Student: The target is an SprT-like domain-containing protein: MHVEKSLQGHKRLPVAIKLLDTKFGEIEKLINPELLPQLKSVPIWLNKDIRTGACYHPNPKWLEANDRMPEKCRCIELQNIHHFIDWEKTQPMMVLHELAHAFHHQVHGFKNPVITAAYKNIVASGKYEKVKHVNGKLQRHYALSNEKEYFSECTEAYFGRNDFYPFTREELKAFDPQGYAMVETVWKVKK

The starting minibinder is: QQARSRSDYRRRFRAWDEMYRQLEREARRRGGLTVDMWFRFREEYERRYGDPDDLGSTRPAFDQ

Co-folded model of the target and the binder:
């Protein structure tokens, strides 16, 4: 785990580290144990407030070209510890979302045909164009950003709780059965 | 990757970073980032600079 210099001694850093440890403990209980060594190998960077939210860095050329640290490549970056702490109630699976990007990139490659087929199916269906968000409003599902985001959003719904409908595993199965089946296949879910 | 040169990556990333920071400032003024704001931002970036898929995955936090 890597911590931005400005966070050393920051009073919220222990809170963020404890929350992160709790989230990894939850993920360990949810994911096929065969996959845990590879997920645990993904380094995490903690930042105070360099941007909103979180990300995964697959491409070193983007980091180099923007004078960013190339060692963040193939790492998760929590870009704002206040958002990580304060939004946990509505985005409890933020860590798993970024781990899903790492898993997608490093284990399967971003051109996985099962993921691509499920994404093309849900796009063609129109079902995700107007769905409930945790704020109560009907909105376009964030998963429609691209197939990488679709995979990570479905992963959140399957294993935990997402902030867009379908929120849960049962809702995902009923509403997007191909997305449900895709998650079970890709994550090697045991029954 | 379809982008071929370091200068092309630099131009596209700088544009993304600038546009994303503008989106963050607008979100602060409005009391939060909405999904409609996110998709308008993505559509405008793609129109000007092409598919951002090689940028990496960024998950914003949406208005709660």
């Amino acid at each position: 785990m890597h911590v931005e210099k400005s966070l050393q001694g920051h009073k919220r850093l222990p809170v963020a580290i404890k929350l992160l440890d709790t989230k990894f403990g939850e993920i360990e209980k949810l994911i096929n144990p065969e996959l845990l060594p590879q997920l645990k190998s993904v380094p995490i960077w903690l930042n105070k407030d360099i941007r909103t939210g979180a990300c995964y860095h697959p491409n070193p050329k983007w980091l180099e070209a923007n004078d960013r640290m190339p060692e963040k490549c193939r790492c998760i970056e929590l870009q704002n510890i206040h958002h990580f702490i304060d939004w946990e109630k509505t985005q409890p699976m933020m860590v798993l979302h970024e781990l899903a990007h790492a898993f997608h990139h490093q284990v399967h490659g971003f051109k996985n045909p099962v993921i691509t087929a499920a994404y093309k199916n849900i796009v063609a269906s129109g079902k995700y164009e107007k769905v409930k968000h945790v704020n109560g409003k009907l909105q376009r599902h964030y998963a429609l950003s691209n197939e990488k985001e679709y995979f990570s959003e479905c992963t959140e719904a399957y294993f935990g709780r997402n902030d867009f409908y379908p929120f849960t595993r049962e809702e995902l199965k009923a509403f997007d059965p191909q997305g449900y089946a895709m998650v079970e296949t890709v994550w090697k879910v045991k029954k | 990757q379809q982008a071929r040169s370091r200068s092309d990556y630099r131009r596209r990333f700088r544009a993304w970073d600038e546009m994303y920071r503008q989106l963050e400032r607008e979100a602060r003024r409005r009391g939060g980032l909405t999904v409609d704001m996110w998709f308008r931002f993505r559509e405008e970036y793609e129109r000007r600079y092409g598919d951002p898929d090689d940028l990496g995955s960024t998950r914003p936090a949406f208005d709660q």

How does it sit?

Tutor: All structures and binding outcomes here are computed, not measured. The binder's first helix lies along the target's Arg51, Trp62 and Ala65. Its second helix rests Phe39 against the target's Arg140, His141, Tyr142, Leu144 and Ser145. After a loop, a short binder strand pairs with the target's Ala54 and Tyr56, while binder Arg59 forms salt bridges with target Glu153 and Asp163. This is the baseline until something outranks it.

Student: What does Asp54→Asn + Arg59→Met + Pro60→Asn do to the binder?

Tutor: It ranks far lower. No reliable pose emerges, so any explanation is inference. Methionine cannot keep arginine's salt bridges, and removing proline may loosen the strand, but the loop replacement could also contribute.

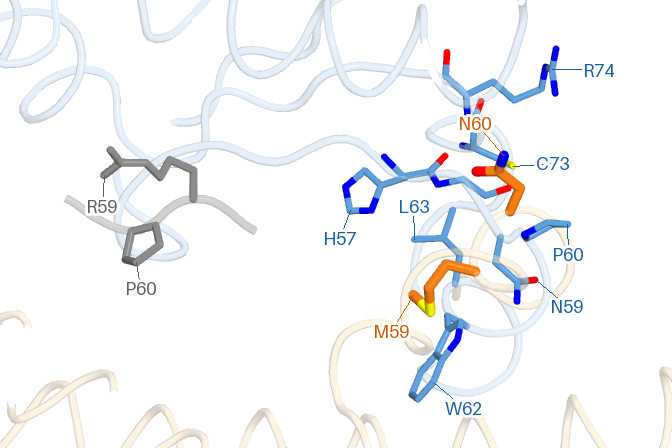
Arg59→Met + Pro60→Asn, overlaid on the earlier pose near target His57, Asn59 and Trp62, with old side chains gray, new ones orange and target residues blue. These views use one predicted model apiece and draw its polar contacts as dashes; the discussion ignores those that don't recur across predictions.

Student: And Phe39→Asn + Arg42→His, in the second helix?

Tutor: This is a much poorer predicted binder, again with uncertain placement. Small, polar asparagine probably cannot cover the patch beneath phenylalanine, and histidine may miss arginine's hydrogen bond to the target's Ser145 backbone.

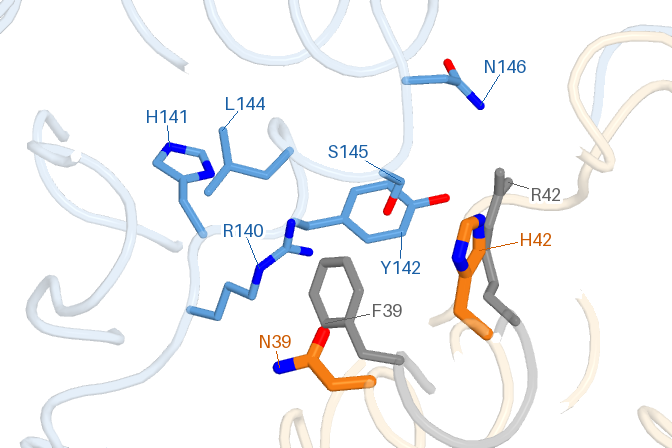
Phe39→Asn + Arg42→His, with target Arg140, Tyr142 and Ser145.

Student: What about Arg6→Lys + Arg12→Ile, in the first helix?

Tutor: That step ranks lower. Arg6 lies against target Ala65, which lysine only grazes. Isoleucine keeps the contact with target Trp62, so the visible loss is at position 6, though neither replacement is isolated.

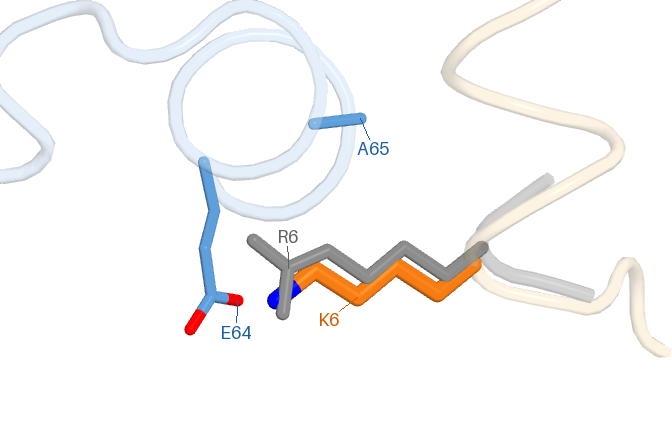
Arg6→Lys beside target Glu64 and Ala65.

Student: How does Phe39→Leu + Asp54→Leu fare?

Tutor: It is computed to be strongly unfavorable. Leu39 is still hydrophobic but misses the target's His141 and Tyr142, suggesting that the ring's breadth matters. In the loop, Leu54 gives up aspartate's hydrogen bonds to target Trp62.

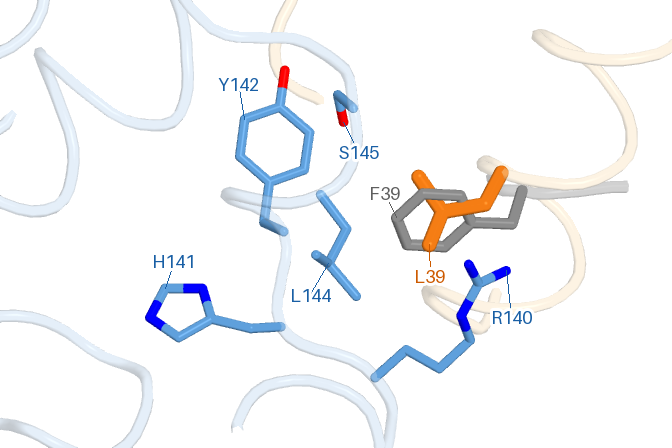
Phe39→Leu, with target His141, Tyr142 and Leu144.

Student: And Gln1→Thr + Arg14→Asp + Phe39→Glu?

Tutor: It ranks far lower, with no dependable pose. Binder Gln1 and Arg14 have little or no contact to lose, so the likeliest cause is a charged carboxylate replacing the well-packed ring.

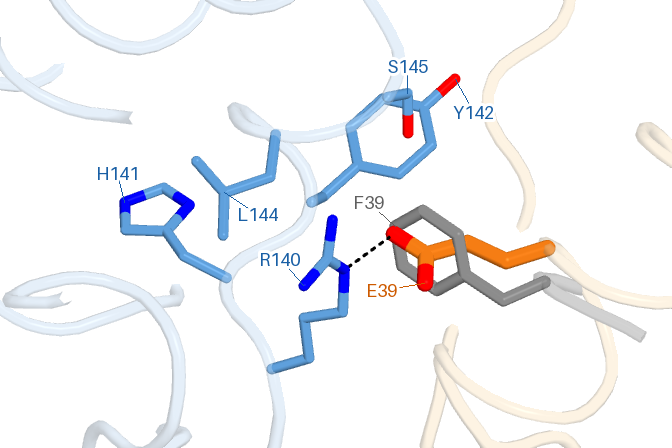
Phe39→Glu, with target Arg140, Tyr142 and Leu144.

Student: What comes of Arg21→Tyr + Asp54→Val + Ser57→Phe?

Tutor: The ranking is about unchanged. Tyrosine removes a positive charge near target Arg51, but valine loses the hydrogen bonds to target Trp62. Phe57 meets target Pro58 while giving up the strand pairing with target Tyr56. Gains and losses may cancel, and the baseline stays.

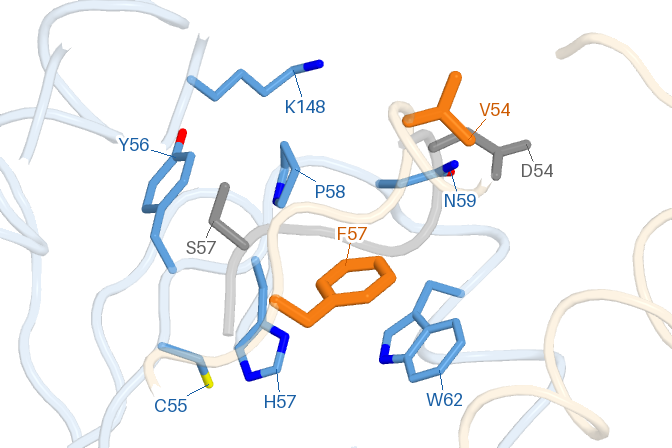
Ser57→Phe + Asp54→Val, with target Tyr56, Pro58, Asn59 and Trp62.

Student: And Arg10→Leu + Trp38→Tyr + Asp53→Asn?

Tutor: That makes a poorer predicted binder. Leucine loses the salt bridge to target Asp67 and the hydrogen bond to target Ala65, while tyrosine loses tryptophan's bond to target Ser145. Asn53 keeps its bonds to target Asn146 and Lys148, making it the less likely cause.

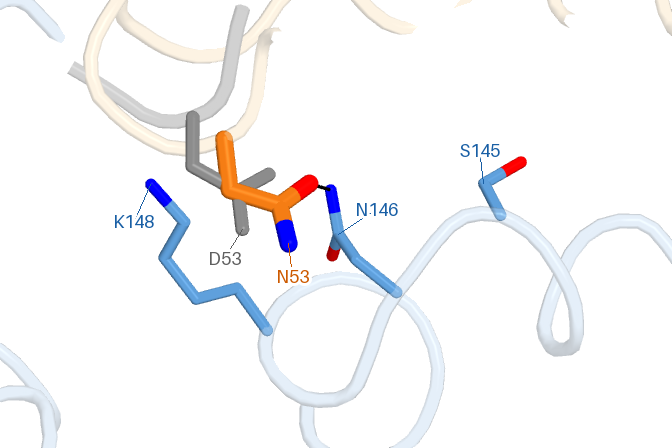
Asp53→Asn beside target Ser145, Asn146 and Lys148.

Student: What about Thr58→Phe + Ala61→Phe?

Tutor: This step ranks higher, and both replacements enter the baseline. Just past the strand, alanine touches only target Trp87, whereas Phe61 also reaches the target's Gly53, His83, Phe84, Gln91 and Met94. Phe58 adds packing against target Cys55 and keeps its backbone bond to target Tyr142. Burying more nonpolar surface plausibly helps, though the rings' contributions cannot be separated.

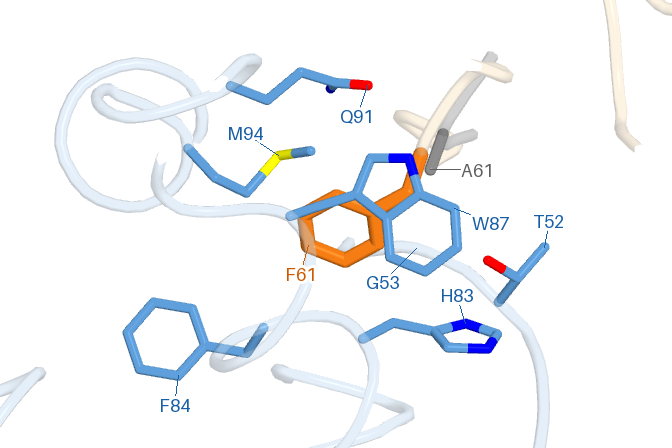
Ala61→Phe among target His83, Phe84, Trp87 and Met94.

Student: How does Phe39→Asp + Gly56→Ile compare?

Tutor: It is computed to be very unfavorable. Aspartate merely brushes the target's Gln139 and Arg140, leaving the ring's patch uncovered. Ile56 gains contact with target Cys55, His57 and Trp62, apparently without compensating.

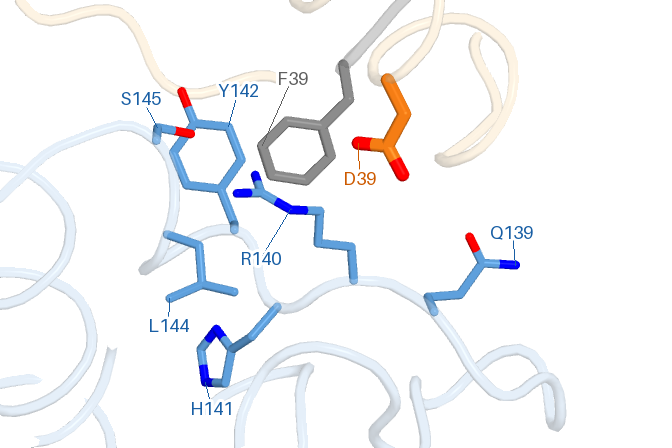
Phe39→Asp, with target Gln139, Arg140 and Tyr142.

Student: And Ser57→Leu + Arg59→Lys, in the strand?

Tutor: The result is a better predicted binder, so both carry forward. Leucine preserves the backbone pairing and extends from target His101 to Phe110 and Lys148. Lysine keeps the salt bridges to target Glu153 and Asp163 and adds Glu156. Its compact charged tip may suit that acidic cluster, though leucine could equally explain the gain.

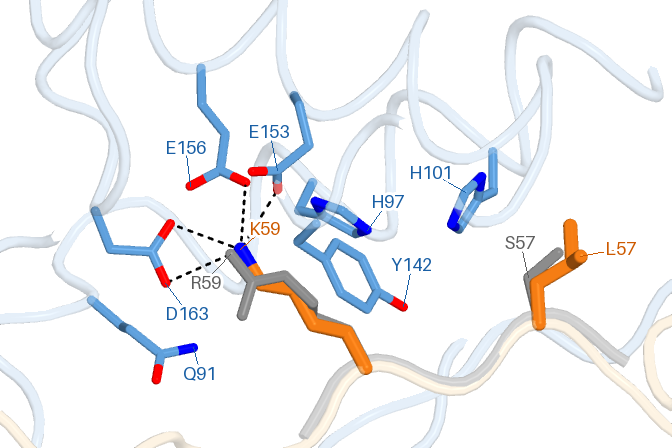
Arg59→Lys + Ser57→Leu, with target His101, Glu153, Glu156 and Asp163.

Student: What does Glu24→Gly + Leu57→Asp do?

Tutor: It ranks far below the baseline. Asp57 forms a salt bridge with target Lys148, but leaves target Phe110 and sits near the negative charge of target Glu149. Glycine drops the first helix's Glu24 contacts with target Arg51 and Thr52, and may destabilize that helix.

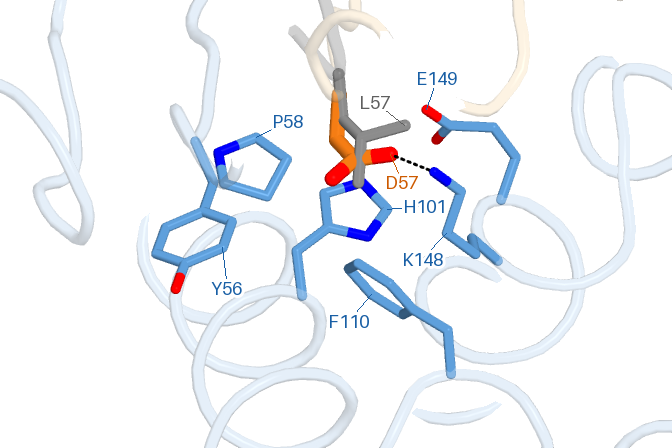
Leu57→Asp, with target Phe110, Lys148 and Glu149.

Student: And Asp54→Glu + Lys59→Leu?

Tutor: This pair is computed to be unfavorable. Glu54 keeps the backbone bond that position now makes to target Asn59. Leu59 retains the strand pairing and packing against target Met94, His97 and Tyr142, but loses every salt bridge, which points to the missing charge.

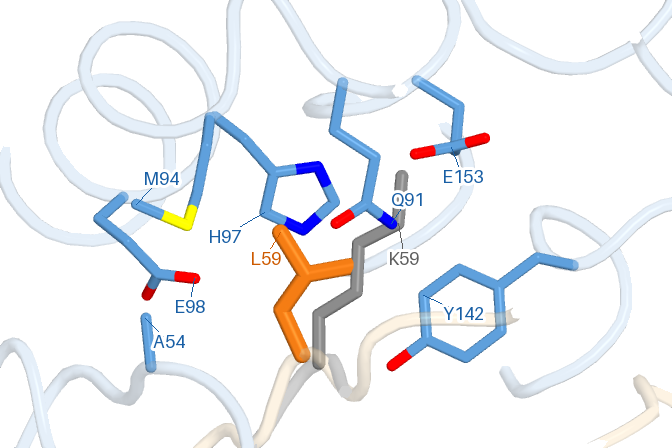
Lys59→Leu, with target Met94, His97, Tyr142 and Glu153.

Student: What about Phe39→Ala + Asp54→Asn?

Tutor: It is a far poorer predicted binder. Alanine's methyl group makes no lasting target contact, probably the main cost. Asn54 shifts its backbone bond from target Asn59 to Trp62.

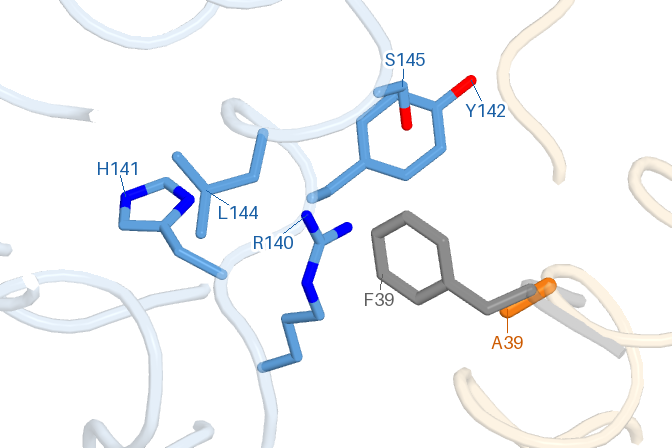
Phe39→Ala, with target Arg140, Tyr142 and Leu144.

Student: How does Leu55→Phe + Phe61→Leu do?

Tutor: That exchange ranks lower. Leu61 holds the target's His83 and Trp87 but no longer reaches its Gly53, Phe84, Gln91 or Met94, suggesting an underfilled pocket. Phe55 still lies against target Trp62 but loses the backbone bond to it.

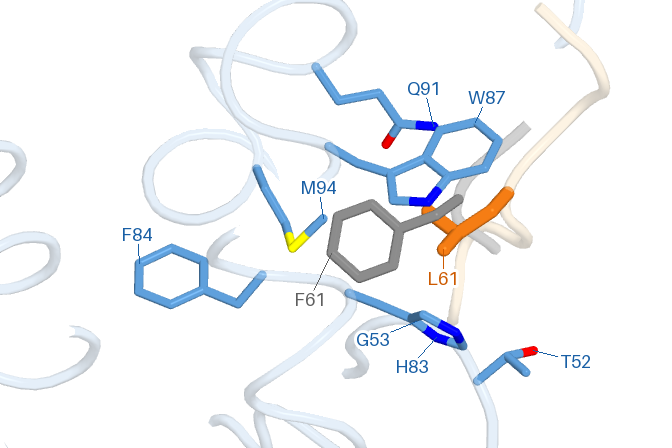
Phe61→Leu among target His83, Phe84, Trp87 and Met94.

Student: And Val35→Ala + Asp54→Glu + Gly56→Pro?

Tutor: The step is computed to be favorable, and all three join the baseline. Where glycine makes only glancing contact, proline settles against target Cys55, His57 and Trp62, and may stiffen the loop. In the second helix, Ala35 gives up target Tyr142 but gains a backbone bond to target Gln139, perhaps by sitting closer. Glu54 moves its backbone bond from target Asn59 to Trp62. No single replacement can take the credit.

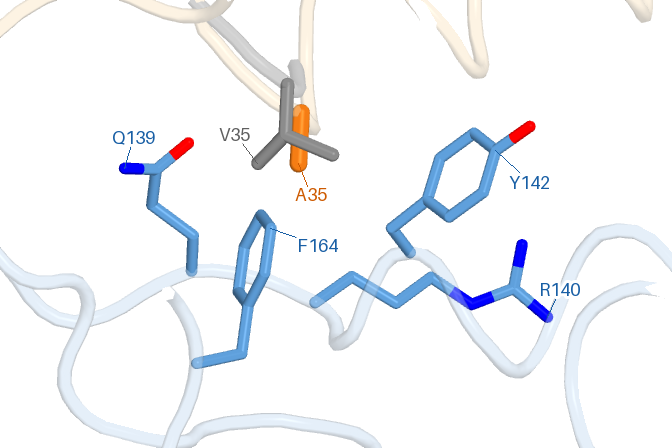
Val35→Ala, with target Gln139, Tyr142 and Phe164.

Student: What happens with Tyr9→Leu + Phe39→Asn?

Tutor: It ranks lower. In the first helix, Leu9 loses target Trp62 and scarcely reaches target Lys61. Asn39 retains only target Arg140. Both shed aromatic packing, so either could be responsible.

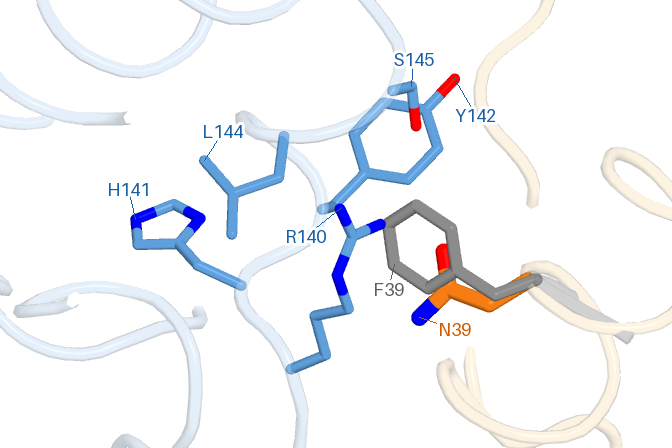
Phe39→Asn, with target Arg140, His141 and Tyr142.

Student: And Arg12→Lys + Arg21→Gly + Phe39→Ile?

Tutor: This is a much poorer predicted binder. Both arginines are peripheral, whereas Ile39 loses the target's His141, Tyr142 and Ser145. A branched aliphatic group seems a weak substitute for the flat ring, although glycine may also unsettle the first helix.

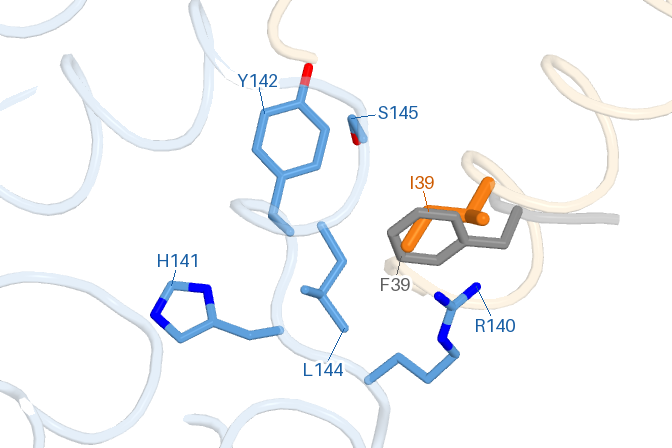
Phe39→Ile, with target Arg140, Tyr142 and Leu144.

Student: What about Phe13→Met + Asp17→Asn?

Tutor: It ranks about level with the baseline, which stays. Methionine preserves the packing against target Trp62 and Asn66, and asparagine trades a salt bridge with target Arg51 for a hydrogen bond. This face of the first helix appears to tolerate replacements that keep its partners.

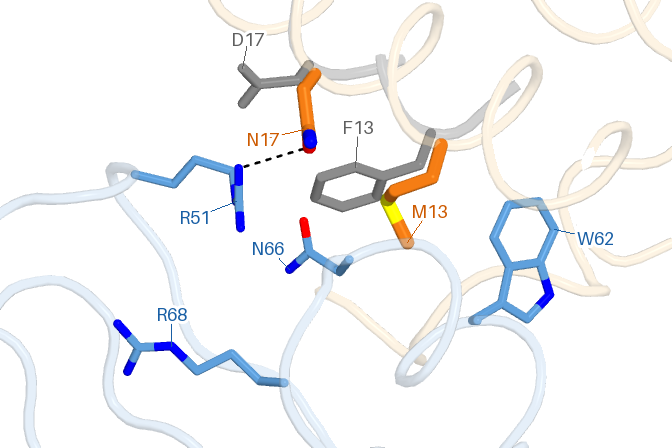
Phe13→Met + Asp17→Asn, with target Arg51, Trp62 and Asn66.

Student: Which design ranks highest overall?

Tutor: The one carrying Val35→Ala + Asp54→Glu + Gly56→Pro + Ser57→Leu + Thr58→Phe + Arg59→Lys + Ala61→Phe. It is a far better predicted binder than the start, with a confidently modelled interface.

Its sequence is: QQARSRSDYRRRFRAWDEMYRQLEREARRRGGLTADMWFRFREEYERRYGDPDELPLFKPFFDQ

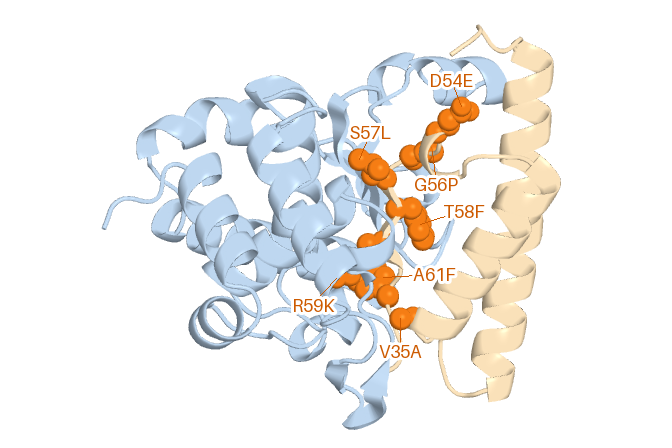
The whole final complex, with the target pale blue, the binder pale orange and side chains that differ from the start as orange spheres.

Student: So what does this target want from a binder?

Tutor: The predictions favor a strand paired with the target's Ala54 and Tyr56, with side chains matched to the surrounding surface. On the binder, that means leucine at 57, phenylalanine at 58, a positive charge at 59 for the acidic cluster, and phenylalanine at 61 for the largely aromatic pocket. Proline at 56 and alanine at 35 are favored in combination with glutamate at 54.

They also favor keeping Phe39 as the second helix's anchor. Every step replacing it ranks lower, whether the substitute is aliphatic, polar or acidic, although other replacements always accompany it. The binder's Tyr9 packing and the polar contacts of its Arg10, Glu24 and Trp38 look worth preserving, while positions 13 and 17 allow some latitude. The predictions argue against shrinking the rings at 39 and 61, neutralizing 59, or placing an acid at 57 beside the target's Glu149.